# Designing a minibinder against a DUF7673 family protein

The target, a DUF7673 family protein from Gammaproteobacteria: MATQPNQQSNRKQAQALVRSLVDLAMGDTGAASAAAQVLLSCYDGSSFHLCIRDMCVLDKQHYQAALLLINLRVLDGIEPQELFDDYKLFPKIAERWKDHLHYQVRGNDHG

The starting binder, 64 residues long: SAERRNAAILRALMRGEPVSVDAAPDLPESFFEAARAWAERHGLRFRYRVRDGRLDMAIRPPRR

Predicted starting complex, target first:
Amino acid sequence: MATQPNQQSNRKQAQALVRSLVDLAMGDTGAASAAAQVLLSCYDGSSFHLCIRDMCVLDKQHYQAALLLINLRVLDGIEPQELFDDYKLFPKIAERWKDHLHYQVRGNDHG
Amino acid sequence: SAERRNAAILRALMRGEPVSVDAAPDLPESFFEAARAWAERHGLRFRYRVRDGRLDMAIRPPRR
């Protein structure tokens, strides 16, 4: 099971879908904050929380990408930054959005 | 040098040791490509996270 074409192909497909969310989050449209909320909740869930309403403004294509990412995060434990080789990508998204999205509830301040 | 440090980090990851470094030093994309390729070839997963100015890395078995 060393080299698996399925694994590499699936990663590239997931990368492309998550990239579409990254491009939306880094843009200036009305859905940018929704894409950021999905991405950052999967990246750093202790700081960024997702509610279902955040996803309601996504068009069908981005909604399906969001569902795939959530599936990867919940079922496979894959965080979105792991799909990319640019380790600074998600810290940049987080820096752009941290003051414009919801704050973490105070229960984790001591940890 | 940076190349020697990066090679030492990759060796540690390949041994199954988690590595945590200051995120400020540049790790090139080729480093992440190499770590992922090696992990995939061995049926493993390369994981990383940046938080609080630190880059945490590990090569671990996949959950499935």

The site spans a largely acidic stretch of the target, D76 to Y87, together with R11, Y43, D44, K88 and P91. The binder's strand 2 hydrogen-bonds to the target's backbone, helix 2 faces target D85, and a loop runs past target Y87.

All structures here are computed models, and all binding outcomes are predictions drawn from them, not measurements. Substitutions are always in the binder, and each candidate is compared with the parent, the best design so far.

## The rim of the interface

Is H42N+R63M predicted to be a stronger binder, a weaker one, or much the same? Much the same, so the parent stays. Position 42, in helix 2, has no steady target contact with either side chain. Loop residue R63 rests against target G77, a contact methionine gives up. Elsewhere, binder R45 loses its salt bridge to target E82 while binder R51 gains one to target D44, so the changes may offset each other.

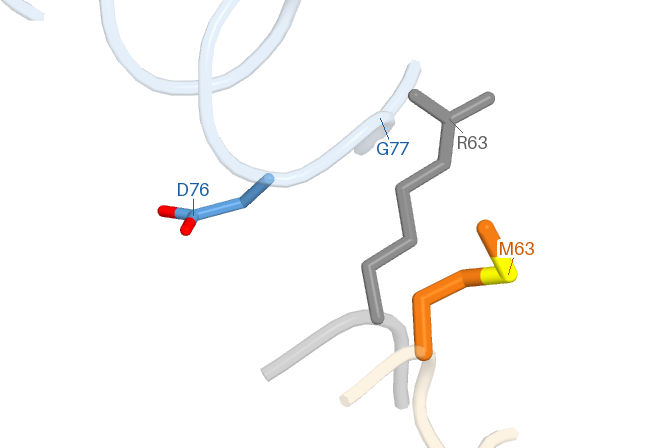
R63M near target D76 and G77, with the old side chain gray, the new one orange and target residues blue. Throughout, dashed lines are the polar contacts of just the one model drawn; some don't hold up in repeat predictions, and the text doesn't count them.

Does L27M+G43D+L55W sacrifice predicted binding strength? No, it is roughly preserved, and the parent is kept. On strand 3, W55 reaches target P91 as well as the Y87 that leucine touched. Loop residue M27 gains a backbone hydrogen bond to target Y87, but binder A23 and P25 lose theirs. Position 43 stays clear of the target. Position 55 appears to have room for a large ring.

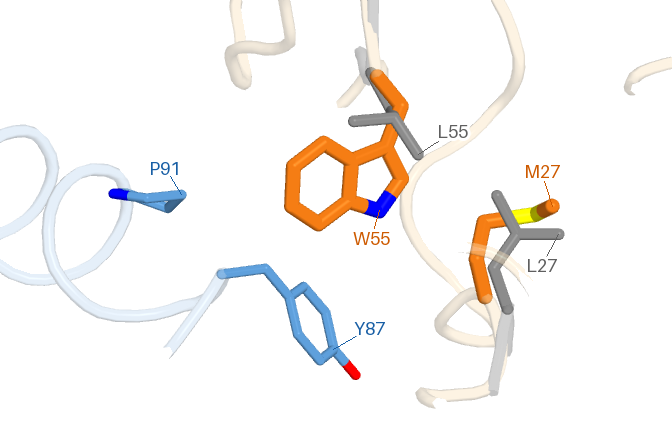
L55W and L27M by target Y87 and P91, with the old binder laid onto the new pose.

## Strand 2 and its neighbours

What is the predicted consequence of Y48M+L55Q? Greatly reduced binding, and the candidate is dropped. In the parent, strand 2's Y48 lies against target Q81 and Y87 and hydrogen-bonds to the backbone of target Q81 and F84. Methionine has neither its ring nor its hydroxyl, and glutamine puts a polar group where L55 met target Y87. The model cannot place this binder reliably, and either substitution could be responsible.

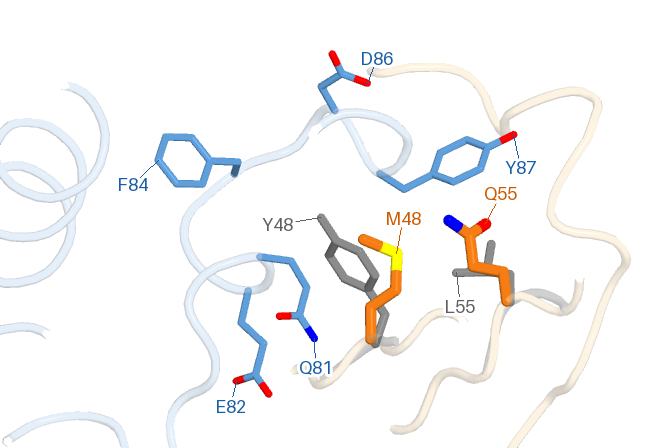
Y48M and L55Q near target Q81, F84 and Y87, laid onto the parent's pose.

Would D26R+Y48Q be expected to tighten or loosen the grip? Loosen it greatly, so the parent stands. No dependable complex emerges. Loop residue D26 forms a salt bridge with target K88, which arginine would be likely to repel. Glutamine at 48 can still hydrogen-bond but offers no ring for packing, although the charge reversal prevents a clean test of that.

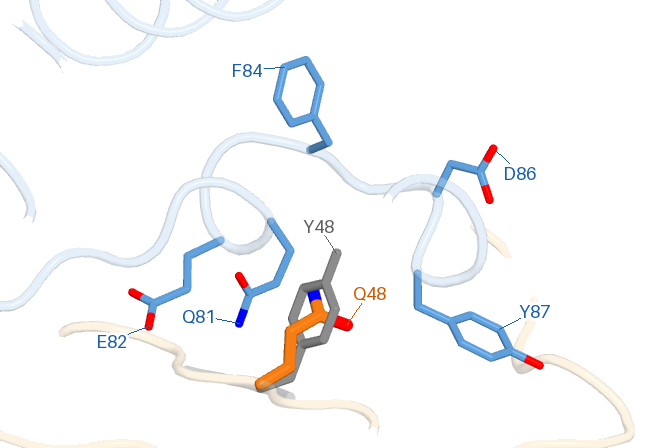
Y48Q near target Q81, F84 and Y87, laid onto the parent's pose.

Would Y48H+R49F be expected to raise or lower binding? Raise it, most likely, and this becomes the parent. H48 keeps a ring against target Q81 and Y87 and the hydrogen bonds to Q81, though not the one to F84. R49 paired with target E79 but sat near the positive target R73. Phenylalanine removes that possible repulsion and lies against target Y43 and D44, while binder R47 takes over the E79 salt bridge. The new packing is a plausible cause, but neither substitution is tested alone.

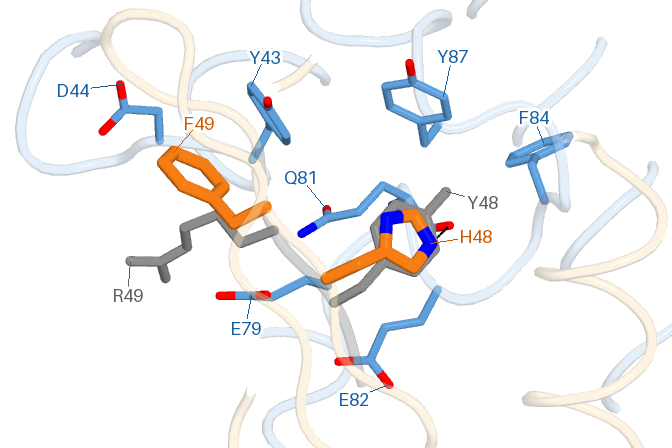
Y48H and R49F among target Y43, D44, E79, Q81 and Y87.

## Helix 2 and the adjoining strand

Does E29H+R51W come out stronger, weaker or unchanged in predicted binding? Weaker, with an uncertain placement, and it is set aside. E29, in helix 2, packs against target D85 and D86 despite sharing their charge, so histidine could relieve some repulsion. However, strand 2's R51 makes a salt bridge to target D44 and a hydrogen bond to target S46 in this parent. Tryptophan cannot replace the bridge, which may outweigh any relief.

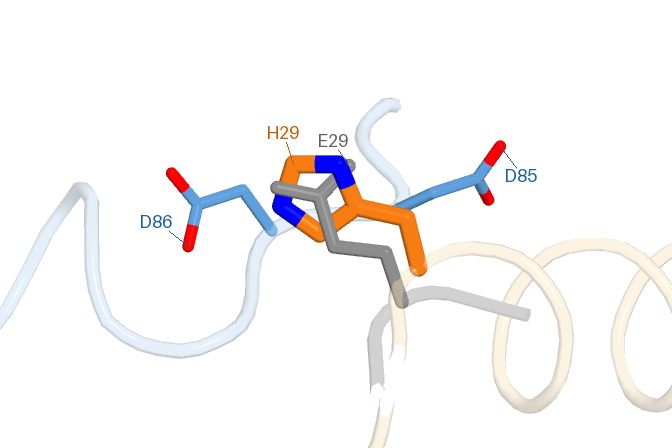
E29H beside target D85 and D86.

Does F32L+E33R cost predicted binding strength? No, it improves, and both substitutions are carried forward. Leucine keeps phenylalanine's contacts with target D85 and Y87. E33 placed a negative charge near target D85, whereas R33 packs against it and forms a salt bridge. Turning repulsion into attraction is the natural explanation, though L32 may contribute, and binder E40 also gains contact with target R11.

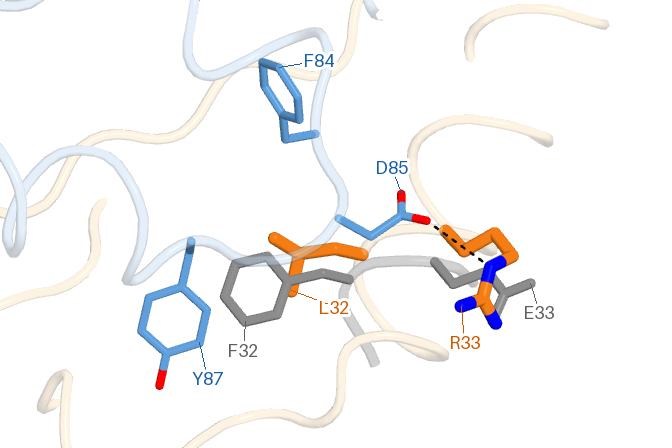
F32L and E33R by target F84, D85 and Y87.

How is R45D+V50A+R63M predicted to affect binding? It reduces it greatly, leaving no trustworthy pose, so the parent remains. Strand 2's R45 hydrogen-bonds to the backbone of target D76 and G77, touches I78 and pairs with E82. Aspartate would bring a negative charge into this acidic patch. Alanine at 50 shortens a side chain that rests on target Y87 and P91. R63 only grazes the target here, and R63M was tolerated earlier, so the other two are likelier causes.

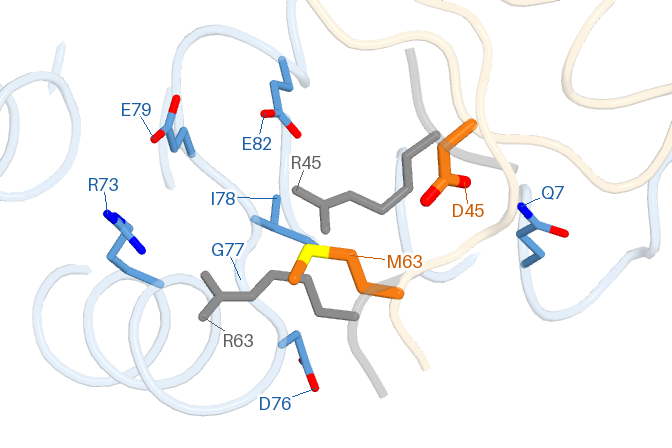
R45D and R63M near target D76, G77, I78 and E82.

Would P25K+E40Q+R45H tighten or loosen the modelled grip? Neither, likely, and nothing is carried forward. H45 keeps contact with target I78 but loses arginine's hydrogen bonds and salt bridge. Q40, in helix 2, gives up a salt bridge to target R11, while loop residue K25 gains a backbone hydrogen bond to target Y87. Position 45 therefore seems able to do without its positive charge, at least in this combination.

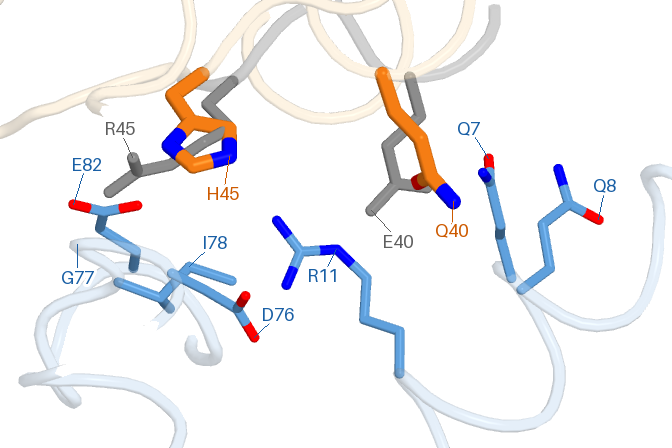
R45H and E40Q near target R11, I78 and E82.

Should A37E+H42N raise or lower predicted binding? Raise it, and the candidate becomes the parent. Neither helix 2 position has a steady target contact, before or after. Binder H48 gains a hydrogen bond to the backbone of target F84, and binder E40 stops packing against target R11. The effect may be indirect, since the substituted residues' contacts do not explain it.

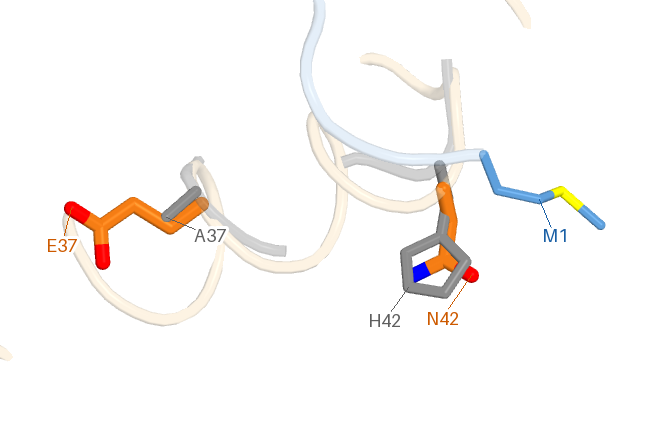
A37E and H42N, with target M1 drawn.

Is L32K+R36D a stronger, weaker or equivalent binder in the model? Much weaker, with no convincing complex, and it is discarded. Lysine puts a charge where L32 packs against target D85 and Y87. R36, one helical turn along, touches target R11 and forms a salt bridge with D85. Aspartate might suit R11's charge, but it would break that bridge and oppose D85. Either change could do the damage.

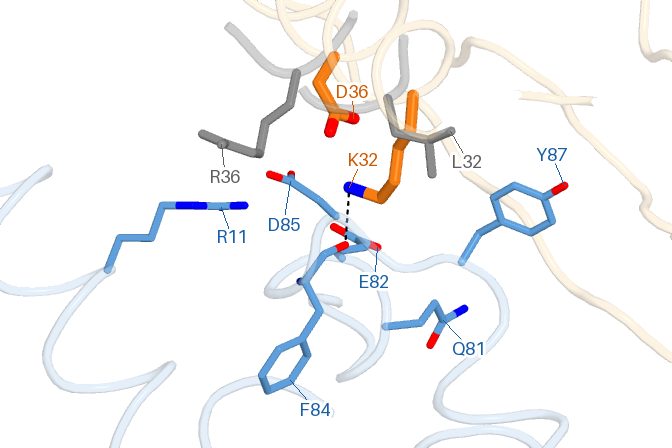
L32K and R36D near target R11, D85 and Y87.

Does L32Y+F46L give up predicted binding strength? Yes, a great deal, so the parent is retained. Y32 still touches target D85 and Y87, and position 46, on strand 2, only brushes target E82 either way. Binder H48 loses its bond to target F84 and binder R51 gains a bridge to target D44, hardly enough to explain the drop. Phenylalanine was accommodated at 32, so ring size alone is an unlikely cause. The added hydroxyl, or altered packing within the binder at 46, may matter.

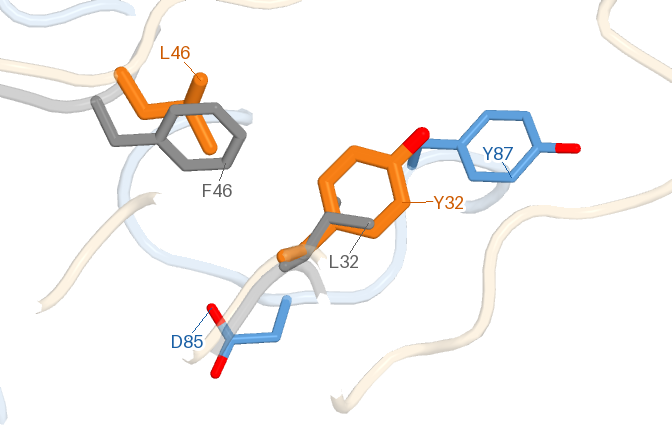
L32Y and F46L, with target D85 and Y87.

What does L32V+H48Y do to predicted binding? It reduces it, and the parent stays. Tyrosine reproduces histidine's contacts with target Q81, F84 and Y87. The shorter valine still touches target D85 but no longer reaches Y87, although binder L27 now does. Lost reach at 32 is a reasonable explanation, but the return to tyrosine could also contribute.

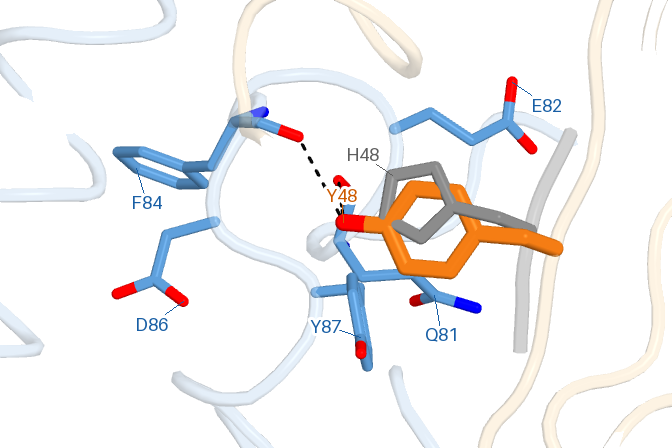
H48Y among target Q81, F84 and Y87.

## The surfaces around target Y87

Would V50I+L55Y be expected to tighten or loosen the hold? Loosen it greatly, so it is not kept. I50 retains valine's packing on target Y87 and P91 and adds a backbone hydrogen bond to target Y43. Y55, like leucine, touches target Y87. Elsewhere, binder A23 and H48 lose hydrogen bonds to target Y87 and F84 respectively, and binder E29 leaves target D86. The pair may shift the fit, though tryptophan's earlier tolerance argues against simple crowding at 55.

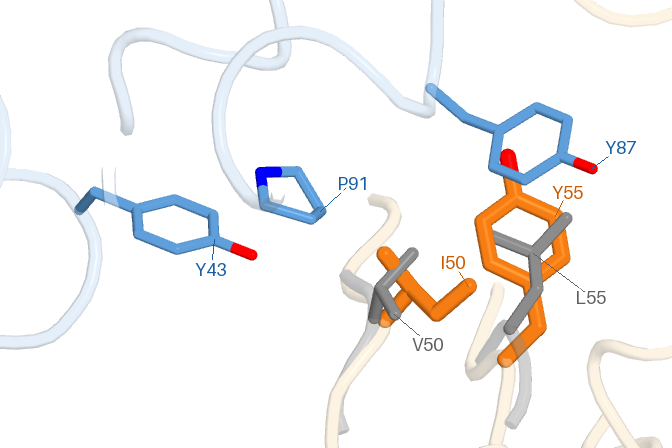
V50I and L55Y against target Y43, Y87 and P91.

Is A23E+R33E likely to raise or lower computed binding? Lower it greatly, and the candidate, which has no reliable pose, is dropped. R33E removes the salt bridge to target D85 and restores a like charge beside it. Loop residue A23 binds target Y87 through its backbone, which glutamate could in principle also do, but it adds more negative charge near an acidic site. Earlier parents did dock with E33, so that reversal may not be the whole story.

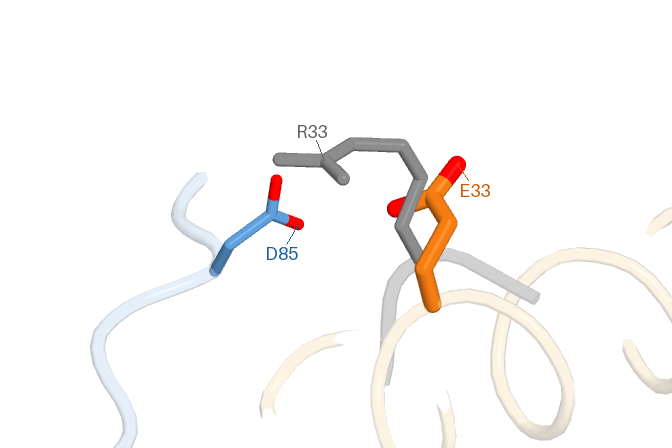
R33E beside target D85.

Does the model make P25I+F31V+D52G stronger, weaker or unchanged as a binder? Stronger, and it becomes the parent. Loop position 25 only skims target Y87 with either side chain. Position 31 in helix 2 and position 52 in a loop have no steady target contact. Binder L27 now packs against target Y87, perhaps because the loop settles differently, but no single substitution can be credited.

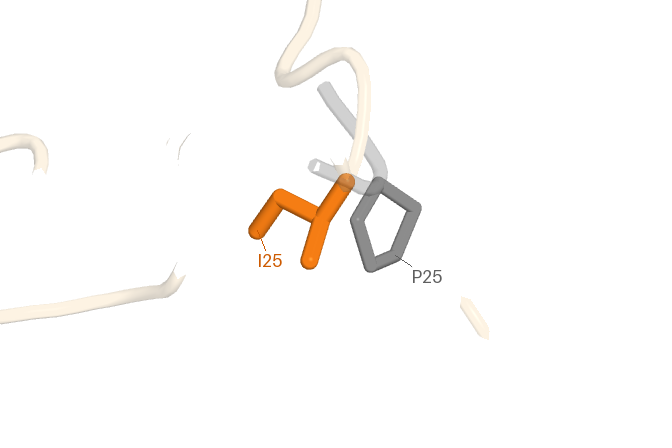
P25I, with no target residue close enough to be drawn.

Does V50I+R63W sacrifice predicted binding strength? Yes, so the parent is kept. I50 touches target Y87 and P91 just as valine does. W63 removes a like charge near target R73 and trades contact with target G77 for L75, keeping D76. These contacts do not clearly explain the loss. Both candidates carrying V50I fare worse, which casts suspicion on its extra bulk without isolating it.

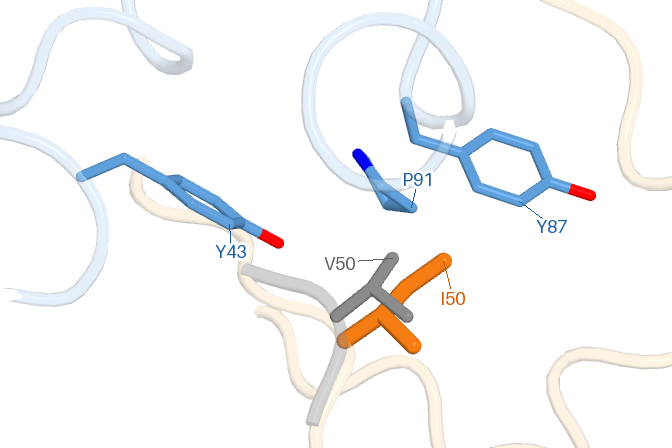
V50I by target Y43, Y87 and P91.

## What this target wants

The best design combines Y48H+R49F, F32L+E33R, A37E+H42N and P25I+F31V+D52G. It is predicted to bind far better than the start, with a confidently modelled interface.

Its sequence: SAERRNAAILRALMRGEPVSVDAAIDLPESVLRAAREWAERNGLRFRHFVRGGRLDMAIRPPRR

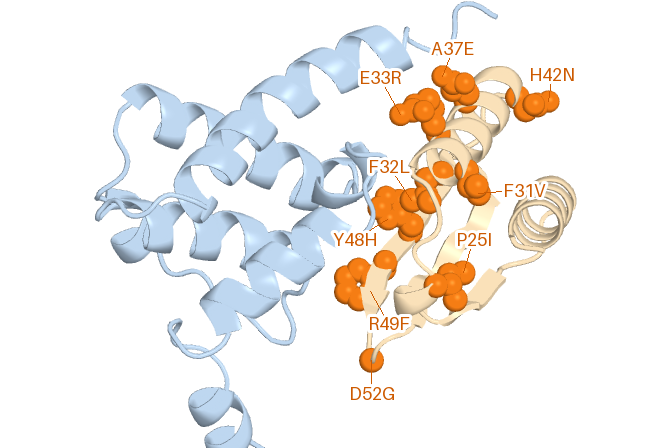
The whole final complex, with the target pale blue, the binder pale orange and side chains that differ from the start as orange spheres.

The predictions favor surrounding target Y87 with the nonpolar binder residues L27, L32, V50 and L55, supported by backbone hydrogen bonds from the loop. They favor a hydrogen-bonding ring at binder position 48, histidine or tyrosine, against target Q81, and phenylalanine at 49 against target Y43 and D44.

They also favor matched charges: binder R33 and R36 for target D85, R47 for target E79 and E82, and D26 for target K88. Binder R45 pairs with target E82 too, although histidine is tolerated there.

The changes to avoid are acidic residues at binder positions 33, 36 and 45, arginine at 26, loss of the ring at 48, lysine, tyrosine or valine at 32, alanine or isoleucine at 50, and glutamine or tyrosine at 55. Each appears only alongside other substitutions, so these are the model's leanings and not isolated effects.